# Fitting a minibinder to the flagellar chaperone FliS

This site on FliS, a flagellar secretion chaperone from Cellvibrionaceae, combines hydrophobic helix surfaces, charges of both signs and a loop with exposed backbone. A binder has to cover the nonpolar surface without leaving polar groups stripped of water and unpaired. The candidate is a helical minibinder of 65 residues. All structures here are computed, and all effects on binding are predicted from those models rather than measured.

Target sequence: MFYGSGSAAAQYQRNNSYSALDASPHKLISLLMGGALDRLAKAKGHAERGEHEQRSRFIGKATEMIDCLRESLDHKHNPDMTRDLEQLYDYMTFRLFSANAENSPAMIEEVYSLLHGIYAAWQEIEA

Starting binder: MKIIILILYILYKFGEMDKEEVKKVLKKEKFSDKIIKKVIEDLEEFEDEGISFDEIKKKVEKYLK

This is the structural model for those sequences.
Amino acid sequence: MFYGSGSAAAQYQRNNSYSALDASPHKLISLLMGGALDRLAKAKGHAERGEHEQRSRFIGKATEMIDCLRESLDHKHNPDMTRDLEQLYDYMTFRLFSANAENSPAMIEEVYSLLHGIYAAWQEIEA
Amino acid sequence: MKIIILILYILYKFGEMDKEEVKKVLKKEKFSDKIIKKVIEDLEEFEDEGISFDEIKKKVEKYLK
């Protein structure tokens, strides 16, 4: 019945978004991944030096950032791939909990490598 | 749009963005001045690493209506 009104509003919003280039959701996700990777590297170093309080502190920070990445997944648009990523993020936070309990730099490195792989693939999507 | 605010809160909480960078992102994403002001007020209430992820999620949920 009213074919034109909805599409005009959608076009108006999209045209306005061209003025805000560096603030893309893609960039924000990149910042989250990079921040988590940095905390994992610091946690591994602290674990290697026996600095248990600092190891736990940086593992906690990385865990919250990975939880945010998990919450950022959009299950409506690609549910199979999103489910695989969700399971991988869940594994990472479980593994970091174990790494902290066992004081294992190797487990921290494992999570770092997994997240770095996701990060590299994410950067390849950059348009 | 609510997920962007959650990401910004976490990035601010861990020092990856400051208040001006958050404001700039919100303006570029076309959030209203009302919402931007409220988000900045929320950031000012944060203590470093003292606010939990669940508390941040609760604040973000308020922007759904």

At the start, the binder's first helix lays Ile7, Leu8, Ile10 and Leu11 across target Leu28, Leu31, Leu32, Met65 and Cys68. Binder Lys13, Glu16 and Lys57 form salt bridges with target Glu64, Arg39 and Glu71, respectively. Every mutation below is in the binder.

## 1. I3L and E16L

The binder with I3L and E16L is predicted to bind less avidly than the starting design. Binder Leu16 gives up the salt bridge to target Arg39 and only grazes the surface. Binder Leu3 keeps target Ser72 but loses Glu71. The lost charge pair is a plausible cost, though either mutation could contribute.

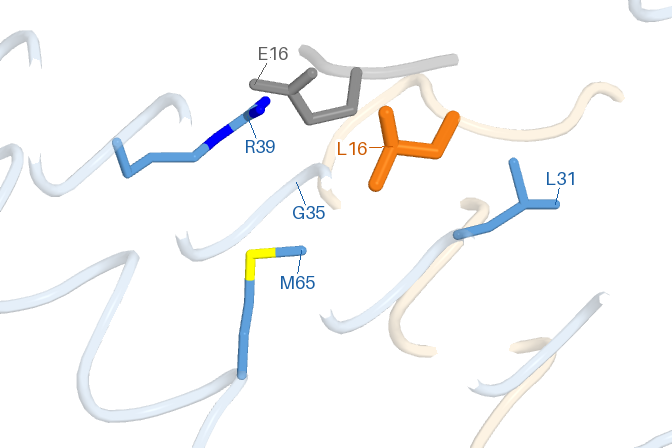
E16L beside target Leu31, Gly35, Arg39 and Met65, with the old side chain gray, the new one orange and target residues blue. Only one of the repeated predictions is pictured each time, with dashes for its possible hydrogen bonds; the text counts only contacts that most of the models share.

## 2. I10W and K57T

In the model, I10W with K57T greatly destabilizes the complex. No reliable binding arrangement emerges, so the new contacts are unknown. Tryptophan may be too bulky where binder Ile10 meets target Leu32, Met65 and Cys68, and threonine cannot replace the salt bridge to target Glu71.

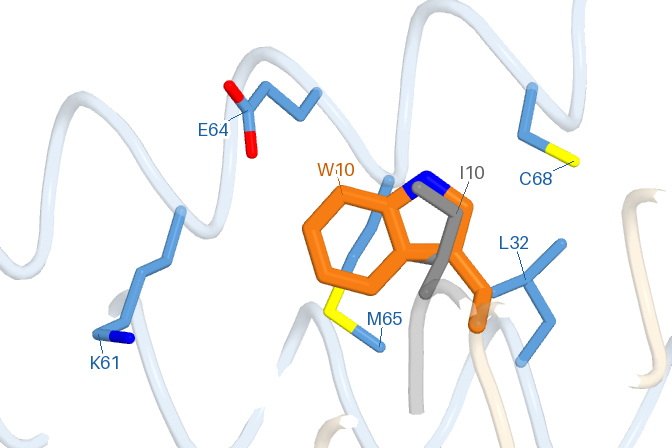
I10W with target Leu32, Lys61, Glu64, Met65 and Cys68.

## 3. I7M and L11H

If I7M and L11H go ahead, the starting design is expected to be by far the better binder. The mutant cannot be placed with confidence. The original side chains both touch target Leu32 within a leucine-rich patch, which may suit polar histidine or flexible methionine poorly.

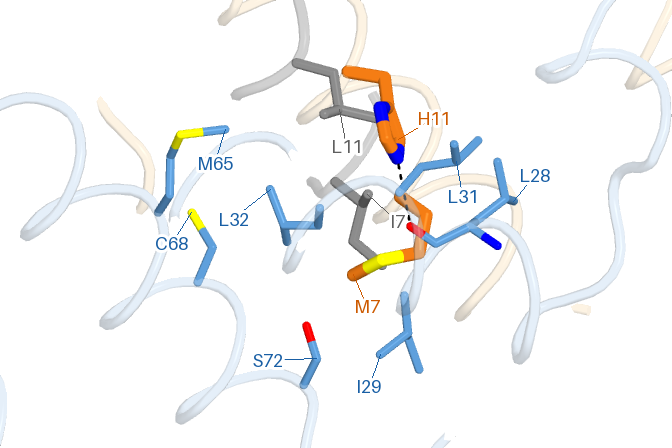
I7M and L11H with target residues including Leu28, Leu31, Leu32 and Cys68.

## 4. I3L and E16Y

The I3L and E16Y mutant is predicted to bind much less avidly than the starting design, and its position on FliS is uncertain. Mutant 1 shares I3L, so tyrosine appears even less suitable than leucine at binder position 16. Neither offers target Arg39 a negative charge.

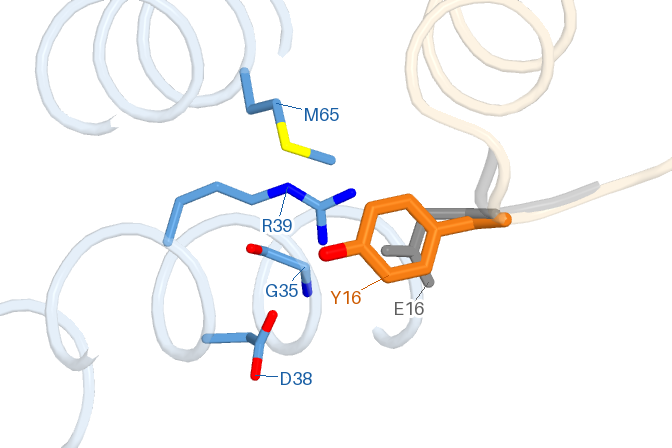
E16Y laid onto the earlier design's pose, near target Gly35, Asp38, Arg39 and Met65.

## 5. V25W and F53R

The binder with V25W and F53R is expected to bind less avidly than the starting design. Binder Trp25 trades target Ala23 for Ser24 and Lys27, while binder Arg53 leaves target Cys68 and forms a salt bridge with Glu71. That bridge may add little, since binder Lys57 already pairs with the same glutamate.

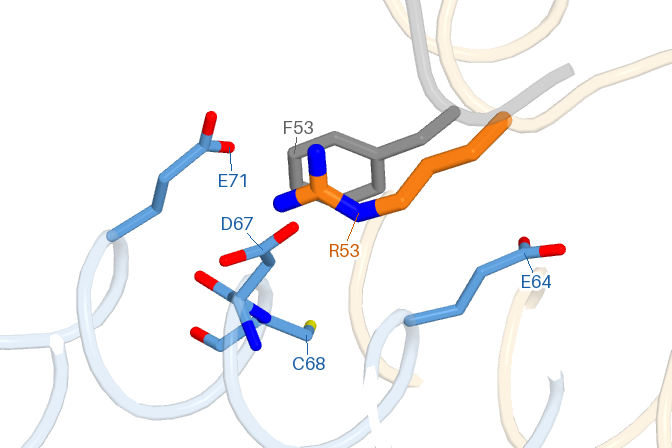
F53R with target Glu64, Asp67, Cys68 and Glu71.

## 6. I10V and G50D

The computed outcome of I10V with G50D is a more stable complex, and this becomes the best design so far. Binder Val10 keeps target Cys68 but loses steady contact with Leu32 and Met65. Binder position 50, in a loop, has no lasting target contact before or after. The contacts do not explain the gain.

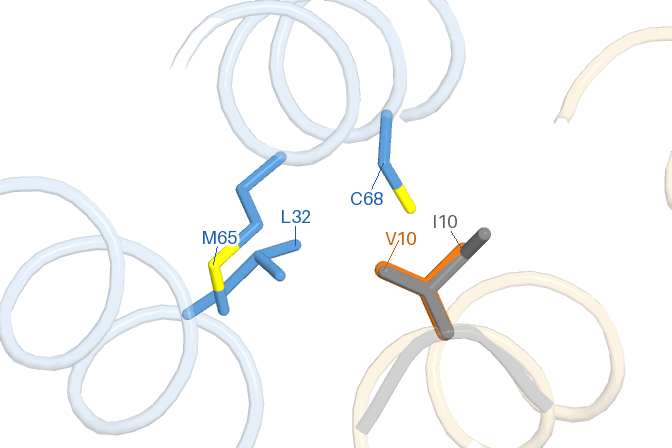
I10V with target Leu32, Met65 and Cys68.

## 7. K24E and E29Q

With K24E and E29Q added, the best design so far is predicted to be outperformed, so both carry forward. In the binder's second helix, Glu24 now rests against target Tyr18 and Leu21, and Gln29 hydrogen-bonds to the backbone of target Ala23. Unchanged binder Lys28 gains hydrogen bonds to the backbone of target Ser19 and Leu21.

Glutamine can donate a hydrogen bond to a backbone carbonyl, which charged glutamate cannot. A closer fit to the target loop probably explains the gain, though the credit belongs to the pair.

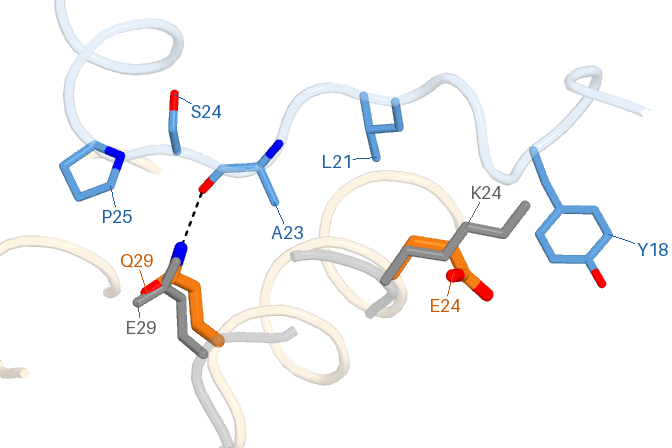
E29Q and K24E with target Tyr18, Leu21, Ala23, Ser24 and Pro25.

## 8. F53L and L64F

The F53L and L64F mutant is modelled to bind more avidly than the best design so far, and replaces it. Binder Leu53 releases target Cys68 and Glu71, stays against Glu64 and Asp67, and gains a backbone hydrogen bond to Glu64. Binder Ile3 and Glu16 settle against target Glu71 and Arg39, respectively. The smaller leucine may let the helices seat better, but binder Phe64, with no steady target contact, could also act through the fold.

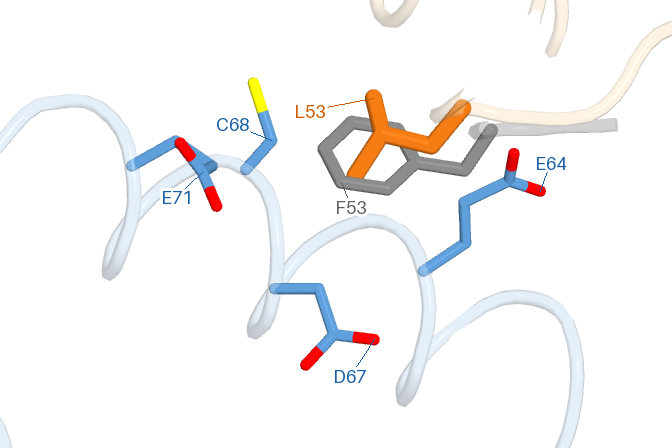
F53L with target Glu64, Asp67, Cys68 and Glu71.

## 9. V25W and K57N

The binder with V25W and K57N is predicted to bind far less avidly than the best design so far. Binder Trp25 meets target Ala23 and Leu28 just as valine does, but the short, neutral Asn57 loses the salt bridge to target Glu71. That loss is a likely cost. Tryptophan remains suspect too, since mutant 5 also carries it.

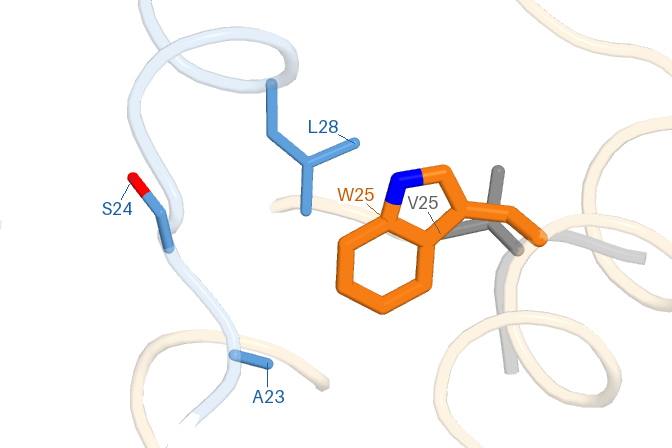
V25W with target Ala23, Ser24 and Leu28, the old binder laid onto the new pose.

## 10. Q29E and K34E

Q29E with K34E is expected to destabilize the complex relative to the best design so far. Binder Glu29 loses the hydrogen bond to the backbone of target Ala23 and merely brushes Pro25. Binder position 34 has no steady target contact either way, making the missing donor the likelier cause.

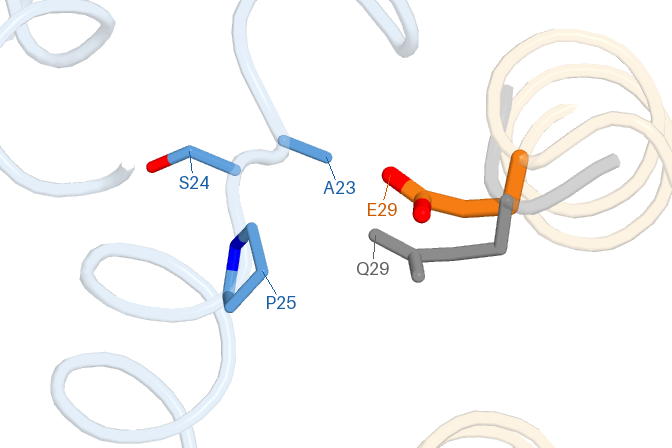
Q29E with target Ala23, Ser24 and Pro25.

## 11. I7M and F14R

If I7M and F14R go ahead, the best design so far remains much the better predicted binder. Binder Met7 retains target Leu28 and Leu32. Binder Arg14 gains a salt bridge to target Glu64 but brings its positive charge close to target Lys61. Repulsion and loss of the aromatic ring may outweigh the bridge, although methionine could share the blame.

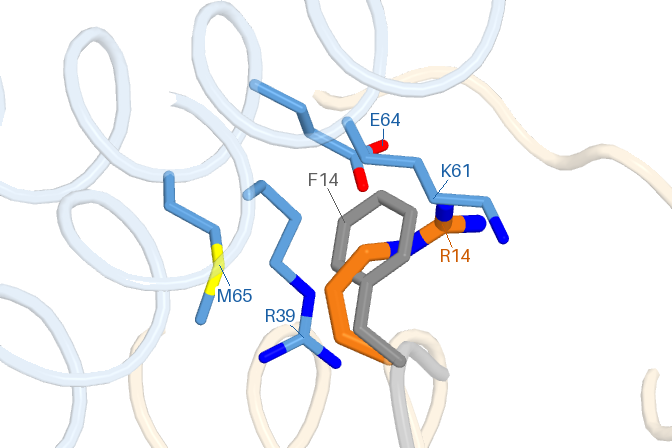
F14R with target Arg39, Lys61, Glu64 and Met65.

## 12. Y12H and K34E

The Y12H and K34E mutant is predicted to bind about as well as the best design so far, and is not adopted. Neither position steadily touches the target before or after. The apparent tolerance of K34E strengthens the case against Q29E in mutant 10.

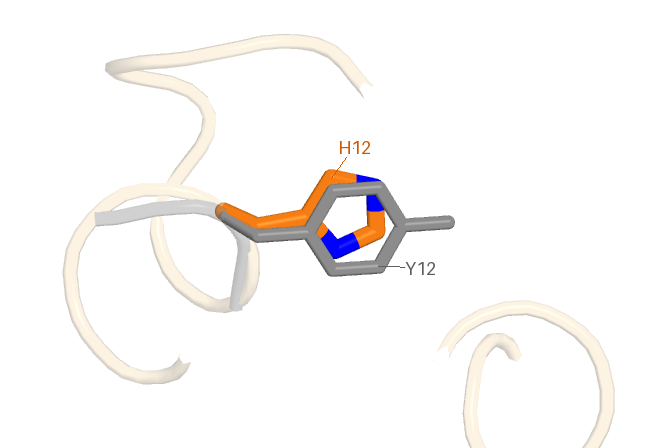
Y12H, with no target residue close enough to be drawn.

## 13. L6V and F14Y

The binder with L6V and F14Y is expected to bind about as avidly as the best design so far, which stays. Binder Tyr14 preserves phenylalanine's contacts and adds a hydrogen bond to target Glu64, while the shorter Val6 scarcely reaches target Cys68. Both mutations may be neutral, or a gain may cancel a loss.

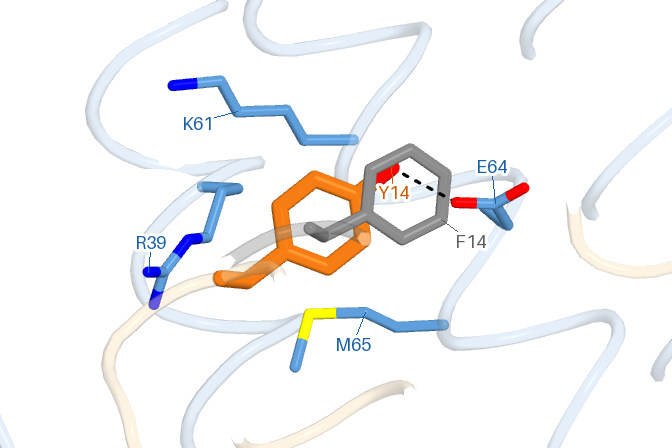
F14Y with target Arg39, Lys61, Glu64 and Met65.

## 14. E24K and I36V

In the model, E24K with I36V strongly destabilizes the complex. Binder Lys24 hardly meets target Leu21, and binder Lys28 loses its hydrogen bond to that residue's backbone. Glutamate at binder position 24, a helical turn from Lys28, may help orient it. Binder Val36 makes no steady target contact, but an effect on the fold cannot be excluded.

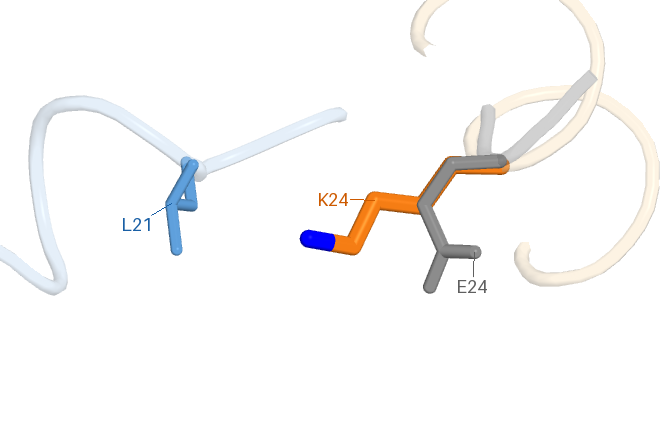
E24K beside target Leu21.

## 15. L11I and K28M

Against a mutant carrying L11I and K28M, the best design so far is predicted to be the far better binder. Binder Met28 still touches target Ala23, but its side chain cannot donate a hydrogen bond to the Leu21 backbone. Binder Ile11 gains target Leu28, while binder Leu6 and Ile7 lose target Cys68 and Leu28, respectively. Both the missing bond and the rearranged packing may matter.

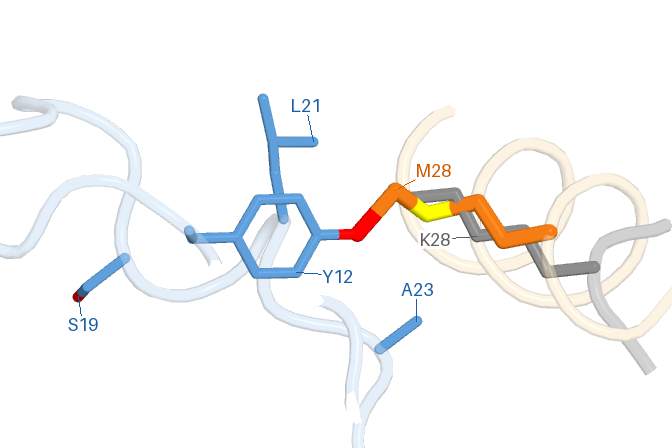
K28M with target Tyr12, Ser19, Leu21 and Ala23.

## 16. I3Y and L8F

The I3Y and L8F mutant is computed to bind far less avidly than the best design so far. Binder Tyr3 keeps target Ser72 but loses Glu71. Binder Phe8 stays on target Leu28, yet binder Val25 and Lys28 lose their packing against target Leu28 and Ala23, respectively. The added bulk may displace the second helix.

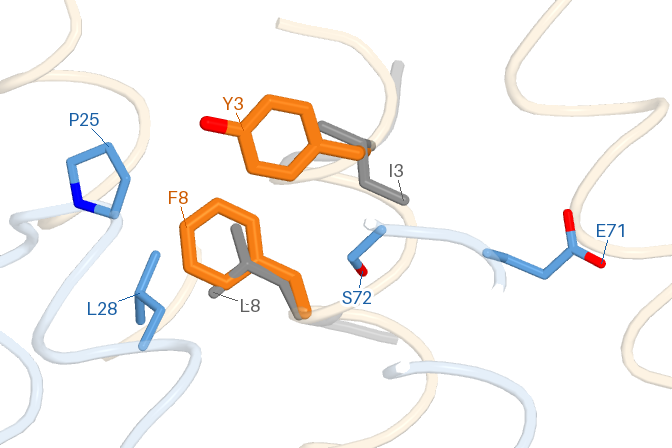
I3Y and L8F with target Pro25, Leu28, Glu71 and Ser72.

## 17. K28L and K57R

The binder with K28L and K57R is predicted to bind much less avidly than the best design so far. Binder Leu28 loses the hydrogen bond to the backbone of target Leu21. Binder Arg57 touches target Glu71 but forms no salt bridge despite its charge, suggesting that geometry matters too. Either loss could drive the result.

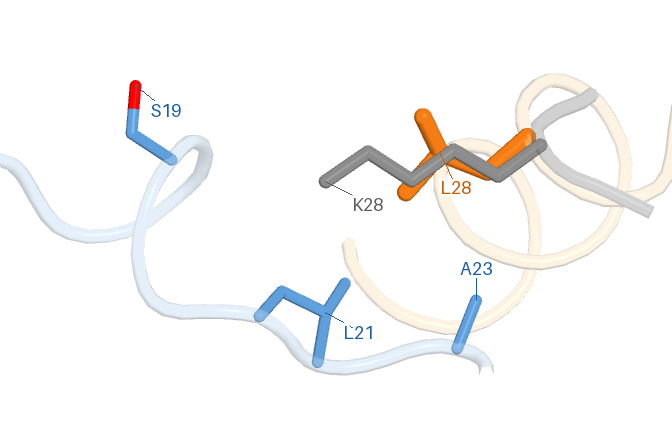
K28L with target Ser19, Leu21 and Ala23.

## 18. I3Y and K28R

I3Y with K28R leaves the modelled stability about unchanged, and neither is kept. Unlike methionine or leucine, binder Arg28 preserves the hydrogen bond to the backbone of target Leu21, although it approaches the like charge of target Arg14. Binder Tyr3 again loses target Glu71, apparently at little cost, which points toward L8F as the main problem in mutant 16.

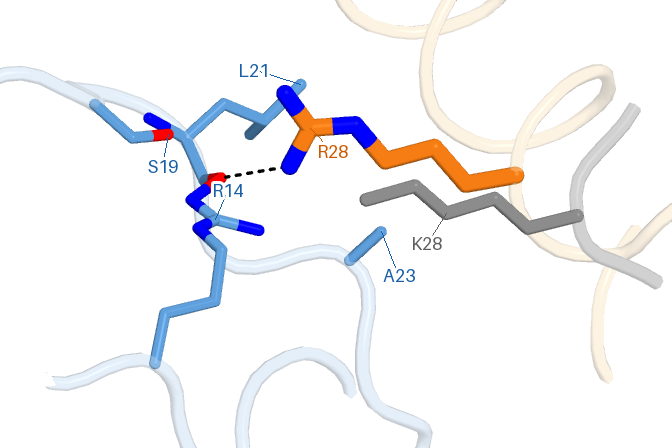
K28R with target Arg14, Ser19, Leu21 and Ala23.

## 19. Q29E and L53F

If Q29E and L53F go ahead, the best design so far is expected to remain the better binder. Binder Phe53 regains target Cys68 and Glu71 but loses the backbone hydrogen bond to Glu64. Binder positions 28 and 29 also lose their hydrogen bonds to the target loop. Broader packing apparently does not compensate.

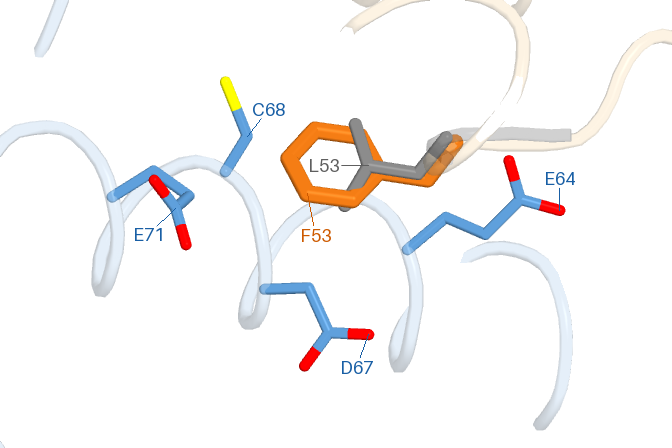
L53F with target Glu64, Asp67, Cys68 and Glu71.

## The best design and what FliS favors

Mutant 8 is the best overall, carrying I10V, K24E, E29Q, G50D, F53L and L64F. It is predicted to bind far better than the starting design, and its interface is modelled with confidence.

Final binder: MKIIILILYVLYKFGEMDKEEVKEVLKKQKFSDKIIKKVIEDLEEFEDEDISLDEIKKKVEKYFK

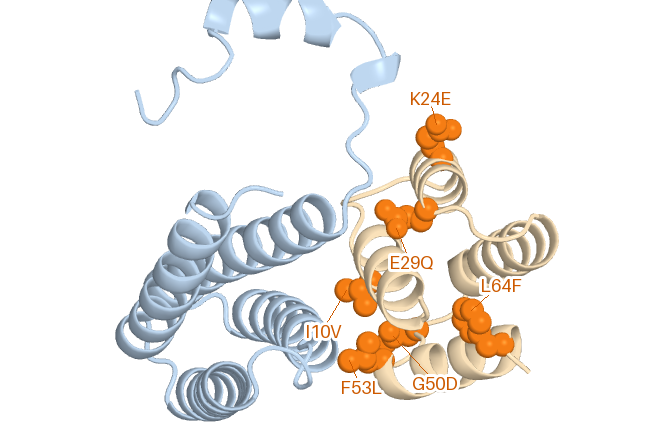
The final complex, with the target pale blue, the binder pale orange and side chains that differ from the start as orange spheres.

Because the mutations come in pairs, preferences at single positions are inferences. The predictions favor a first helix with moderately sized aliphatic side chains, as in binder Ile7, Leu8, Val10 and Leu11, covering the target's leucine patch, Met65 and Cys68. Binder position 14 suits phenylalanine or tyrosine against target Lys61, Glu64 and Met65, and position 53 suits leucine beside target Glu64 and Asp67.

Around this core, they favor keeping binder Glu16 paired with target Arg39 and binder Lys57 with target Glu71. The bridge from binder Lys13 to target Glu64 persists but is untested. Along the target loop, they favor binder Glu24, a compact Val25, and hydrogen-bond donors for the backbone of target Leu21 and Ala23: lysine or arginine at binder position 28 and glutamine at 29.

The predictions argue against large aromatic side chains at binder positions 8, 10 and 25, histidine on the leucine patch, and positive charge beside target Lys61. They also disfavor giving up an established salt bridge or a hydrogen bond to the target backbone for a more hydrophobic side chain.